# Mutating an antibody against a Lactobacillales methyltransferase domain

The starting design is an antibody Fv that sits on a methyltransferase domain-containing protein from Lactobacillales, mainly through its heavy-chain loops. All structures and binding effects here are model predictions, and experiments might show otherwise.

Target (possibly one domain of the protein): YSILISKIIEIIKKYEIKTKNNVIDVGTGEGYILNEISKTFLGENEFLGIDIAKEGVKKAAKSYKNINWLVADLADIPVMNGNVDFLINVLSPSNYDEFKRVLDKEGKLIKIIPNSDYFYQFPLFI

Starting design: VH: QVQLQQSGPEVVKPGASVKMSCKASGYKFSVVNIHWVRQKPGQGLDWIGYINLDVEVTDYDEKFKGKATLTSDTSTSTAYMELSSLRSEDTAVYYCARPRNGNGNGYYPAYWGQGTLVTVSS VL: DIVMTQSPDSLAVSLGERVTMNCKSSQSVVSSDEYQDYLAWYQQKPGQSPKLLIYWLGNRLSGVPDRFSGSGSGTDFTLTISSVQAEDVAVYYCQQSSDDFTFGGGTKLEIK

This is the structural model for those sequences.
């Protein structure tokens, strides 16, 4: 995971144009990846991890009290339209209609696909 | 901006319980982490505990275990704190606050509600 | 618990003066896996809720005037106001979050 996390951080830093960014991890599991990413972004950035698996979300909430953790279905992401600057989706299902809905006009999708050692950002441009 | 709106003041007798609320609103992203802090008249700040509003994961300072109970209603984005077996020394303003996001390891109640005054009078 | 001790209990200064106030922890507030001082400073004006000023020792929250600065290391910490303004009348609290949460007792700032 450390190489993957380092690559995600590199991508966010390359495209980071705001001092306050909203970052969501869709399929966050127990929150390890999002927590490691958040340590790199001091300041006023906001982080949200969502997963449908309640027990994983509970473990994340017990472990990492400074990040927002929610149980949510990716068919109905609990964020208003256009409010996400970075959407992270690591080795988990996608809903591109919802991803498009929540992503800011300049927002970036970072999707990691199964069966590969490394994958890069796939920005959605509208 | 995010606002935390707390319930109004309470005047109660010794031995009673009180339940107060803290509603989060005005956010474009998400607000799920709520801290509770006590301030007795003319005194400093005491951390009571923390709750994740969605899954109700809680943590309490030792001196408030058995005294405070934190719950939530996710459908209304509302945190609740119940204080039991109230005594005159429990007279205080009780604040809810949310932390700064993104600091992985730090817990800084950065954005505070207006406070709920609880007066225990015999 | 880590005990946070603030001094002095109160200060009275003239407008435009430099003010320092101190916070001492009973043990180190550095995180176990990082070299960060988990120390914050809060301002509470009369009749208002506390407001975060400074986090992680010396980082000002967005919108906090440049006249506020935090410094220190180990167990000894200082909040400095370089040129006191009338709106700075408040009680100032330090807080550690390296092991649970504890606040200092506060330092009251007044204008002469």
């Amino acid at each position: 995971y450390s190489i993957l996390i380092s690559k995600i951080i590199e991508i966010i830093k390359k495209y980071e144009i705001k001092t306050k960014n909203n970052v969501i991890d869709v399929g966050t599991g127990e929150g390890y990846i999002l927590n490691e990413i958040s340590k790199t972004f001091l300041g006023e950035n906001e982080f949200l991890g969502i997963d449908i698996a309640k027990e994983g979300v509970k473990k994340a909430a017990k472990s990492y009290k400074n990040i927002n953790w929610l149980v949510a279905d990716l068919a109905d992401i609990p964020v208003m339209n256009g409010n996400v600057d970075f959407l992270i989706n690591v080795l988990s299902p996608s809903n591109y209609d919802e991803f498009k809905r929540v992503l800011d006009k300049e927002g970036k999708l970072i999707k990691i696909i199964p069966n590969s050692d490394y994958f890069y950002q796939f920005p959605l441009f509208i | 901006q995010v606002q935390l709106q707390q319930s109004g003041p309470e005047v109660v007798k010794p031995g009673a319980s009180v339940k107060m609320s803290c509603k989060a609103s005005g956010y474009k992203f998400s607000v799920v982490n709520i801290h509770w802090v006590r301030q007795k008249p003319g005194q400093g700040l005491d951390w009571i505990g923390y709750i994740n509003l969605d899954v109700e994961v809680t943590d309490y300072d030792e001196k408030f275990k058995g005294k405070a109970t934190l719950t939530s209603d996710t459908s209304t984005s509302t945190a609740y704190m119940e204080l039991s077996s109230l005594r005159s020394e429990d007279t205080a303003v009780y604040y809810c606050a949310r932390p700064r996001n993104g600091n992985g390891n730090g817990y800084y109640p950065a954005y505070w509600g207006q406070g709920t005054l609880v007066t225990v009078s015999s | 618990d880590i005990v946070m001790t603030q001094s002095p209990d109160s200060l009275a200064v003239s407008l435009g003066e430099r003010v320092t106030m101190n916070c001492k922890s009973s043990q180190s507030v550095v995180s176990s896996d990082e070299y960060q001082d988990y120390l914050a400073w809060y301002q509470q004006k009369p009749g208002q809720s506390p407001k975060l000023l400074i986090y992680w020792l010396g980082n000002r929250l967005s919108g906090v005037p440049d006249r506020f600065s935090g410094s220190g290391s180990g167990t000894d910490f200082t909040l400095t106001i370089s040129s006191v303004q009338a709106e700075d009348v408040a009680v100032y609290y330090c807080q550690q979050s390296s092991d649970d949460f504890t606040f200092g007792g506060g330092t009251k700032l007044e204008i002469k």

Numbering is sequential along each chain. H: and L: mark the antibody's heavy and light chains; unprefixed residues are the target's.

CDR-H1 lies against the target's strands, with H:Phe29 among Asn22, Glu46, Phe47, Leu48 and Val79. CDR-H2 meets the helix carrying Lys58, Ala61 and Lys62, while CDR-H3 reaches Glu44, Glu46 and Asn66. Each trial mutates the template, the best design so far.

## Trial 1: H:D54S + H:G102T

H:Asp54 in CDR-H2 rests on Leu70 and hydrogen-bonds to Val71's backbone. H:Gly102 in CDR-H3 grazes Ser38, Asn45, Phe47 and Asn66. How do serine and threonine compare?

Prediction: A gain, and both mutations enter the template. H:Ser54 keeps both contacts, H:Thr102 only brushes Asn45 and Phe47, and H:Arg100 trades a backbone hydrogen bond for a salt bridge with Glu44. Removing a charge beside hydrophobic Leu70 may help, as may a stiffer loop.

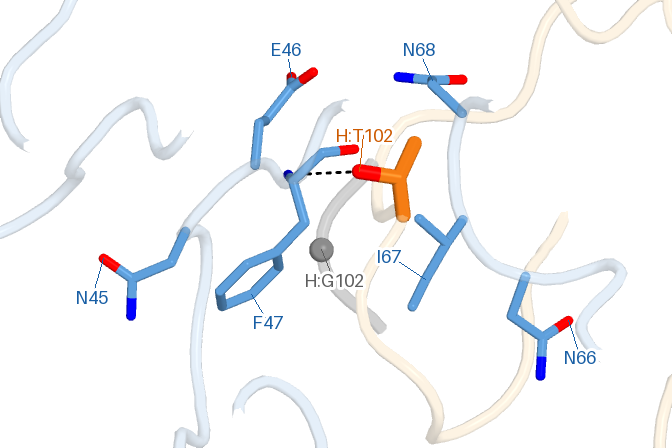
H:G102T near Asn45 and Phe47, with the old binder laid onto the new pose (old side chain gray, new orange, target blue). The close-ups each come from a single predicted structure, whose polar contacts are dashed; some don't hold up in repeat predictions, and the text doesn't count them.

## Trial 2: H:N101P + H:N103S

In CDR-H3, H:Asn101 now skims Glu44, Asn45 and Asn66, and H:Asn103 hydrogen-bonds to Phe41's backbone. What happens when both amides go?

Prediction: A large loss. H:Pro101 packs against Glu46, while H:Ser103 rests on Lys39 without the Phe41 bond. The shorter side chain may anchor the loop less well, though the two effects are not separated.

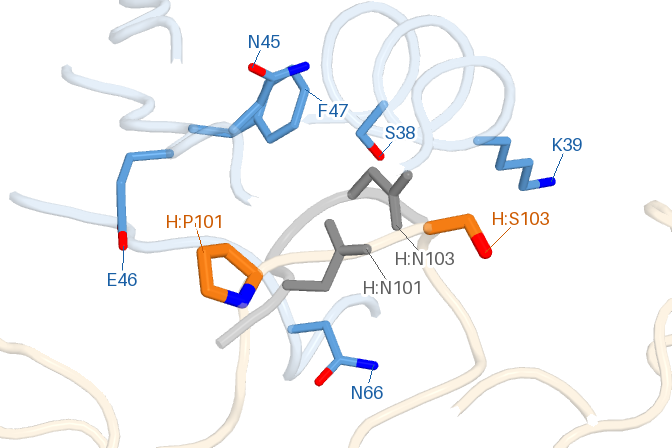
H:N103S and H:N101P near Lys39 and Glu46, with the old binder laid onto the new pose.

## Trial 3: H:N103S + H:Y107L

H:Asn103 bonds to Phe41, and H:Tyr107 lies on Lys65 and Asn66, hydrogen-bonding to the lysine's backbone. What do serine and leucine do here?

Prediction: The pair is predicted to be deleterious. H:Ser103 keeps the Phe41 bond this time, so that bond alone does not ensure a good result. H:Leu107 retains the packing but has no hydroxyl for bonding to Lys65, a possible cost.

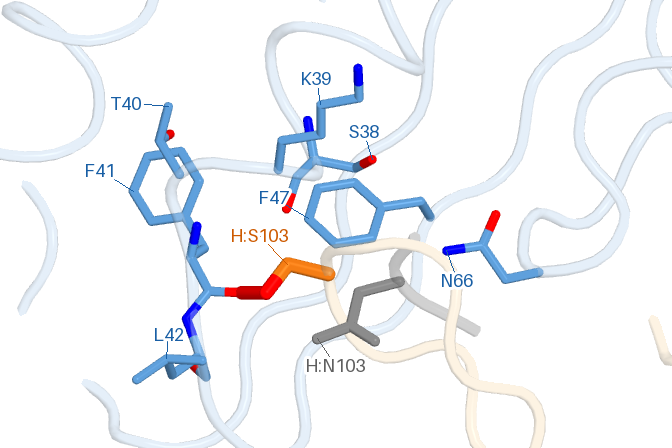
H:N103S beside Phe41, Leu42 and Phe47.

## Trial 4: H:K28T + H:V32Y + H:R100S + L:E34Y

In CDR-H1, H:Lys28 touches Met80 and Asn83, and H:Val32 touches Asn68. H:Arg100 pairs with Glu44, and L:Glu34 in CDR-L1 grazes Lys39. How does this combination fare?

Prediction: A large loss, with no reliable pose. Tyrosine might crowd the space at H:32, but there are no contacts to identify a cause.

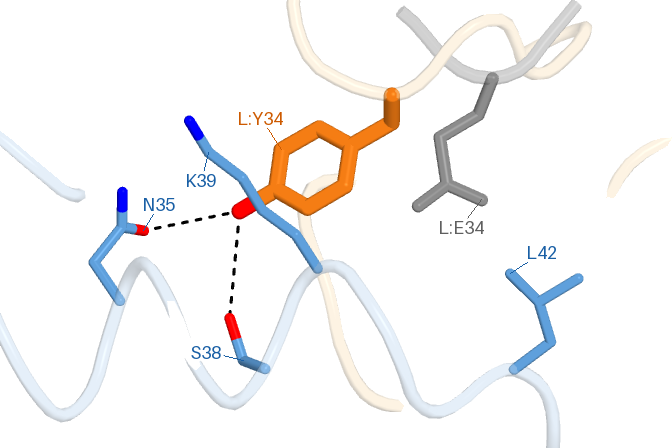
L:E34Y near Ser38, Lys39 and Leu42.

## Trial 5: H:N52Q + H:N101S + H:T102S + L:S97G

H:Asn52 in CDR-H2 packs on Ala61 and bonds to Trp69's backbone. H:Asn101 and H:Thr102 make glancing contacts around Asn45; L:Ser97 in CDR-L3 makes no steady ones. What follows from these modest substitutions?

Prediction: They are predicted to be strongly deleterious, and the model cannot place the antibody confidently. Glutamine's extra length could spoil the Trp69 bond, although this is conjecture.

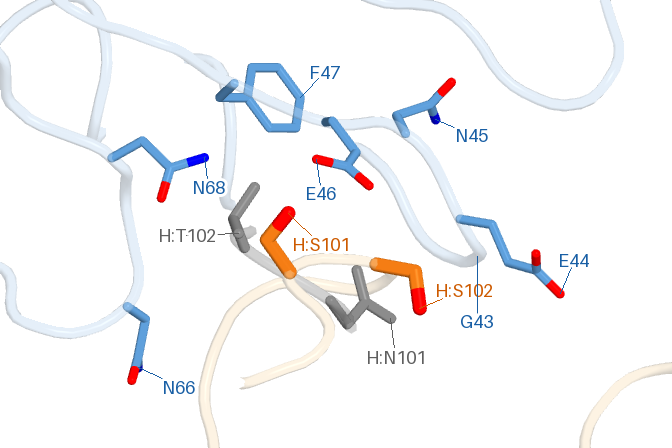
H:T102S and H:N101S near Asn45 and Phe47, with the variant laid onto the earlier design's pose.

## Trial 6: H:F29Y + H:D59E + H:T102Y + H:N103G

H:Phe29 fills its patch around Leu48, and H:Asp59 in CDR-H2 pairs with Lys65. H:Thr102 brushes Asn45 and Phe47, and H:Asn103 bonds to Phe41. What is the net effect?

Prediction: A large loss. H:Glu59 preserves the salt bridge and H:Tyr102 reaches Glu44, but H:Tyr29 retains only Leu48 and Val79. H:Gly103 loses the Phe41 bond, and H:Ser30 loses one to Pro78. Looser anchoring of both CDR-H1 and CDR-H3 is a plausible reason.

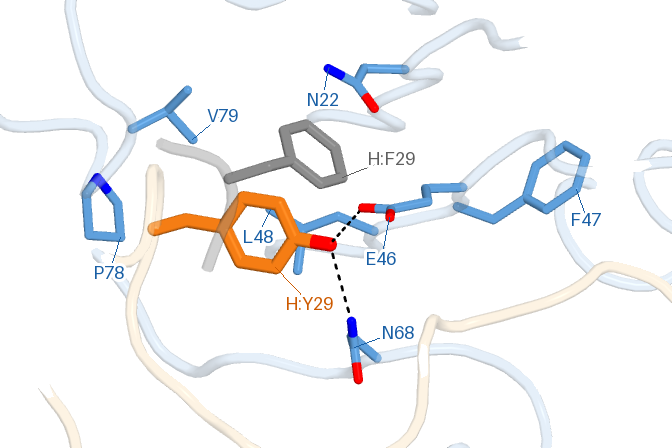
H:F29Y near Asn22, Leu48 and Val79.

## Trial 7: H:F29I + H:N103W + L:D33S + L:E34W

H:Phe29 sits on the Leu48 patch and H:Asn103 at Phe41, while L:Asp33 and L:Glu34 barely reach Lys39. What do two tryptophans and two smaller residues bring?

Prediction: The set is predicted to be strongly deleterious. The pose shifts, and H:Trp103 takes over the patch, leaving H:Ile29 without steady contact. L:Trp34 engages Ser38 and Lys39, and L:Ser33 still grazes Lys39. The new packing apparently cannot repay losses such as the salt bridge between H:Arg98 and Glu46.

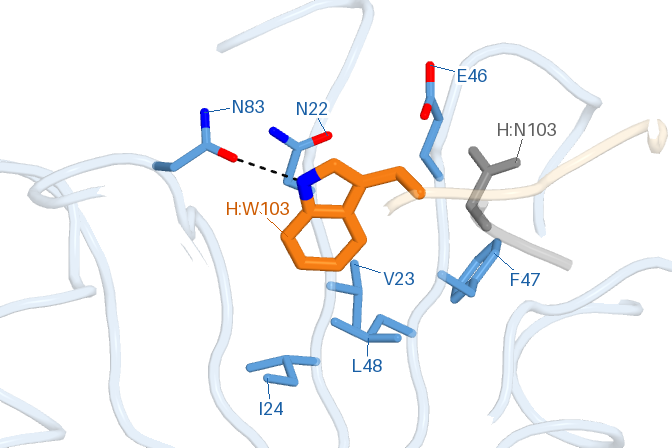
H:N103W among Asn22, Phe47 and Leu48, with the old binder laid onto the new pose.

## Trial 8: H:G104L + H:Y107N

In CDR-H3, H:Gly104 skims Ser38 and Asn66, and H:Tyr107 covers Lys65 and Asn66. How does moving bulk along the loop affect predicted binding?

Prediction: A large loss, in a different pose. H:Leu104 lands on Asn22, Leu48 and Asn83, while H:Asn107 bonds to Lys65's backbone without the ring's packing. The original loop shape may depend on glycine's flexibility.

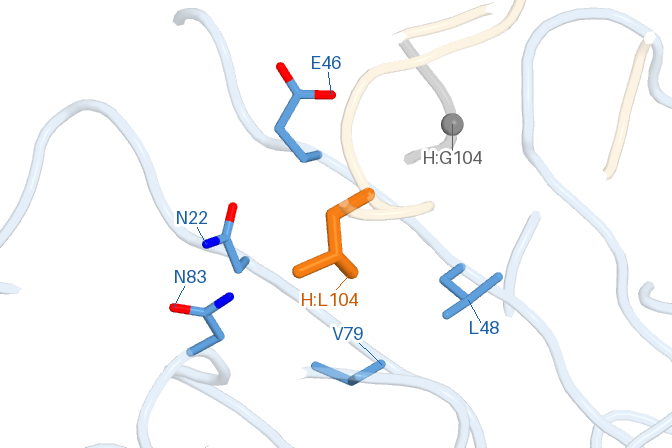
H:G104L near Asn22, Leu48 and Asn83, with the old binder laid onto the new pose.

## Trial 9: H:S30T + L:E34F

H:Ser30 in CDR-H1 hydrogen-bonds to Pro78's backbone, and L:Glu34 grazes Lys39. What do an added methyl and an aromatic ring do?

Prediction: No dependable pose emerges, and the predicted loss is large. Branching at H:30 might fit poorly, or L:34 might need a polar group; contacts cannot settle it.

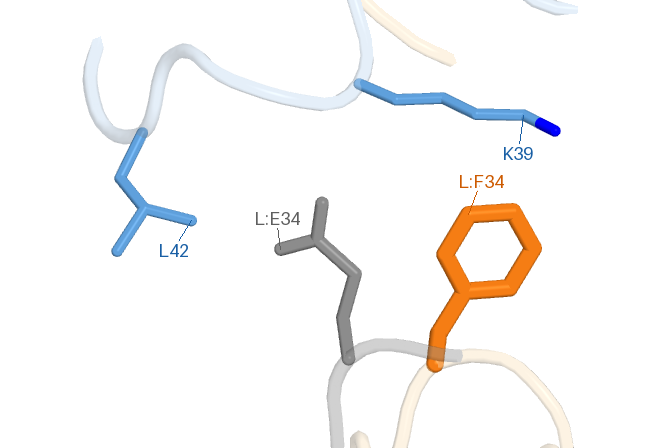
L:E34F near Lys39 and Leu42, with the variant laid onto the earlier design's pose.

## Trial 10: H:S30P + H:Y50F + H:V55D + H:G104H

H:Ser30 bonds to Pro78. In CDR-H2, H:Tyr50 rests on Lys65, and H:Val55 on Val57 and Lys58. H:Gly104 lightly touches Ser38 and Asn66. How do changes across all three heavy loops play out?

Prediction: They are predicted to be strongly deleterious, leaving the pose uncertain. Proline could distort CDR-H1, and aspartate puts charge beside hydrophobic Val57, but neither explanation is tested alone.

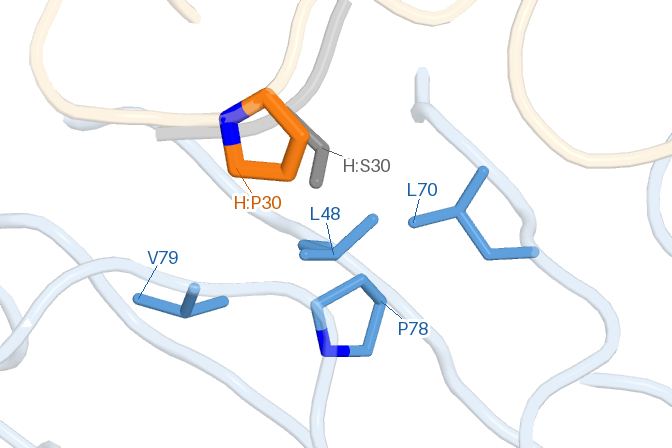
H:S30P near Leu48, Pro78 and Val79.

## Trial 11: H:S30A + H:N101P + L:E34Y + L:G58S

H:Ser30 bonds to Pro78, H:Asn101 skims Glu44, Asn45 and Asn66, and L:Glu34 grazes Lys39. L:Gly58 in CDR-L2 has no steady contact. Where does this set lead?

Prediction: It is predicted to be beneficial, and all four mutations join the template. H:Ala30 packs on Leu48 and H:Pro101 on Glu46. L:Tyr34 lies against Lys39 and bonds to its backbone, L:Asp33 also packs there, and L:Ser58 makes no lasting contact.

Closer packing probably outweighs the lost Pro78 bond. H:N101P and L:E34Y each appeared in an earlier predicted loss, so the accompanying mutations evidently matter.

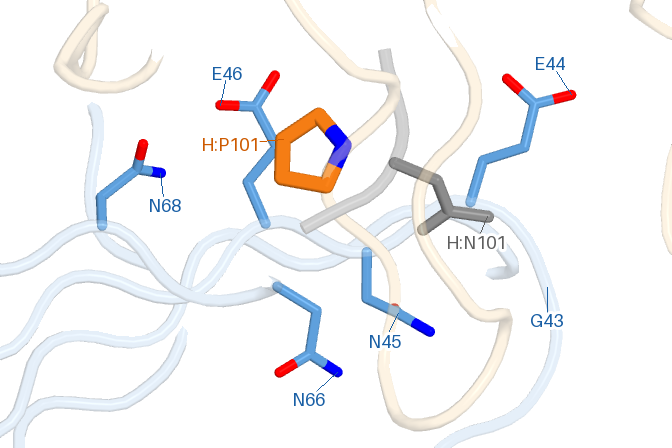
H:N101P near Glu44, Asn45 and Glu46.

## Trial 12: H:N33H + H:V55I

H:Asn33 in CDR-H1 bonds to Ile67's backbone, and H:Val55 packs on Val57 and Lys58. What happens when both grow a little?

Prediction: A large loss, without a trustworthy pose. These sites may be too snug for larger side chains, though no modelled contacts confirm it.

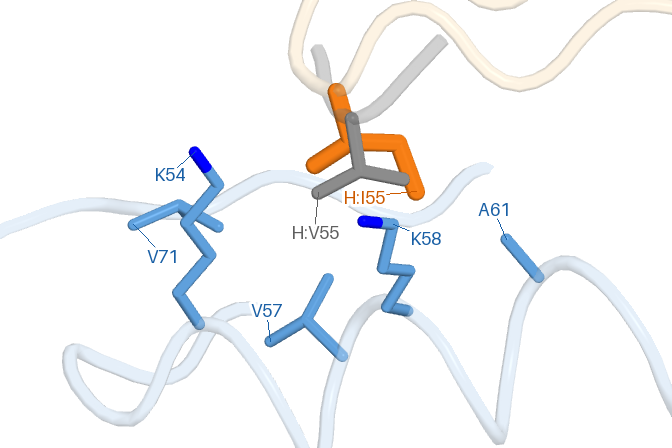
H:V55I beside Val57, Lys58 and Ala61.

## Trial 13: H:F29I + H:V57W

H:Phe29 now touches Asn22, Glu46, Leu48 and Val79, while H:Val57 in CDR-H2 sits on Lys58, Ala61 and Lys62. How does exchanging aromatic and branched side chains work out?

Prediction: A loss. H:Ile29 gives up Glu46, and H:Ala30 leaves Leu48. H:Trp57 lies on Lys62 and Lys65, and H:Tyr50 loses its contact with Lys65. Isoleucine may underfill the patch while tryptophan displaces a neighbour.

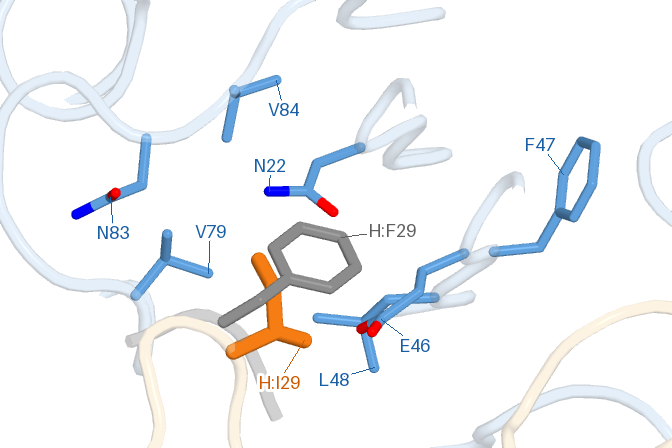
H:F29I near Asn22, Leu48 and Val79.

## Trial 14: H:K28T + H:R100G

H:Lys28 packs on Met80 and Asn83, with a backbone-to-backbone bond to Met80. H:Arg100 forms a salt bridge with Glu44. What does removing two positive charges do?

Prediction: The pair is predicted to be neutral, so the template stands. H:Thr28 keeps the Met80 packing and bonds to Asn83. H:Gly100 makes no steady contact, and the light chain loosens at Lys39. New packing by H:Pro101 on Glu44 and H:Thr102 on Phe47 may compensate.

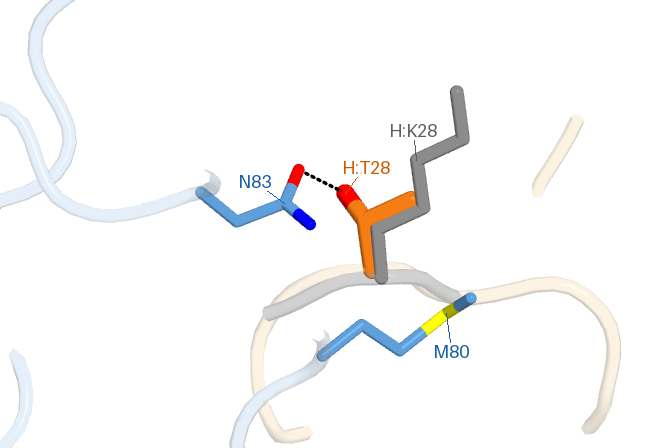
H:K28T beside Met80 and Asn83.

## Trial 15: H:G104L + H:N105L

H:Gly104 grazes Ser38 and Asn66, and H:Asn105 has no steady partner. What do two leucines in CDR-H3 contribute?

Prediction: A large loss. H:Leu104 reaches Leu42 and Gly43, but H:Leu105 finds no partner, and Lys39 loses its salt bridge to L:Asp33 and its bond to L:Tyr34. Added bulk may reshape the loop and disturb the neighbouring light chain.

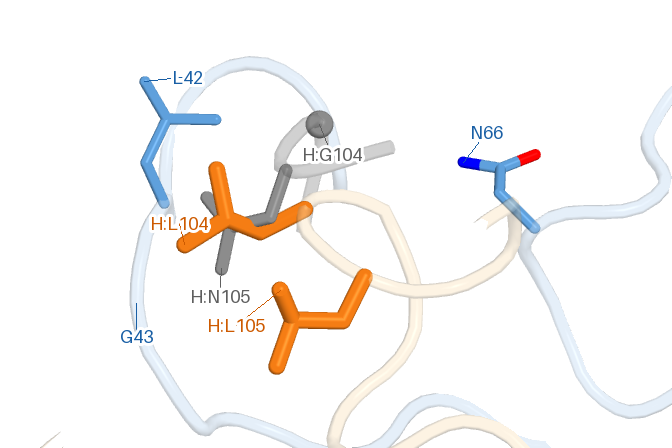
H:G104L and H:N105L near Leu42, Gly43 and Asn66.

## What the target wants from a binder

The best design comes from trial 11 and carries H:S30A + H:D54S + H:N101P + H:G102T + L:E34Y + L:G58S. It is a predicted gain over the start, with a moderately confident interface.

Final design: VH: QVQLQQSGPEVVKPGASVKMSCKASGYKFAVVNIHWVRQKPGQGLDWIGYINLSVEVTDYDEKFKGKATLTSDTSTSTAYMELSSLRSEDTAVYYCARPRPTNGNGYYPAYWGQGTLVTVSS VL: DIVMTQSPDSLAVSLGERVTMNCKSSQSVVSSDYYQDYLAWYQQKPGQSPKLLIYWLSNRLSGVPDRFSGSGSGTDFTLTISSVQAEDVAVYYCQQSSDDFTFGGGTKLEIK

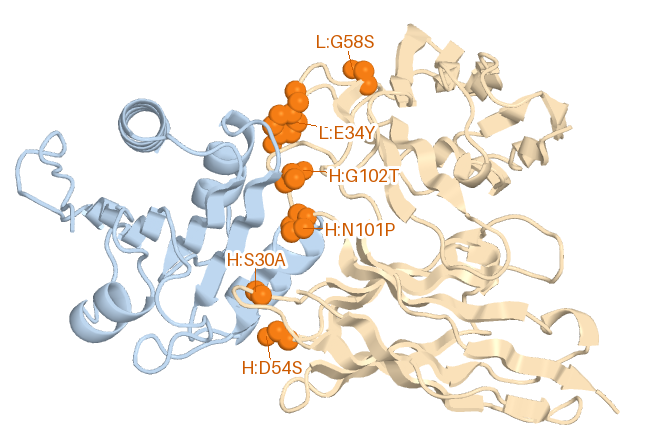
The final complex, target pale blue and binder pale orange, with side chains that differ from the start as orange spheres.

Every trial combines mutations, so preferences at single positions are inferences. The predictions favor phenylalanine at H:29 on the Leu48 and Val79 patch, with a small alanine at H:30 and compact valines at H:55 and H:57 against the helix. Short polar residues suit the exposed target backbone: H:Asn33 at Ile67, H:Asn52 at Trp69, H:Ser54 at Val71 and H:Asn103 at Phe41.

The favored design also meets Lys65 with H:Asp59, H:Tyr50 and H:Tyr107, Lys39 with L:Asp33 and L:Tyr34, and Glu46 with H:Arg98 and H:Pro101. H:Lys28 and H:Arg100 appear replaceable, at least together.

The predictions argue against bulk at H:104, replacing H:Phe29, H:Asn103 or H:Tyr107, and enlarging residues that already fit closely. New hydrophobic contacts seem of little value when they cost the existing pose.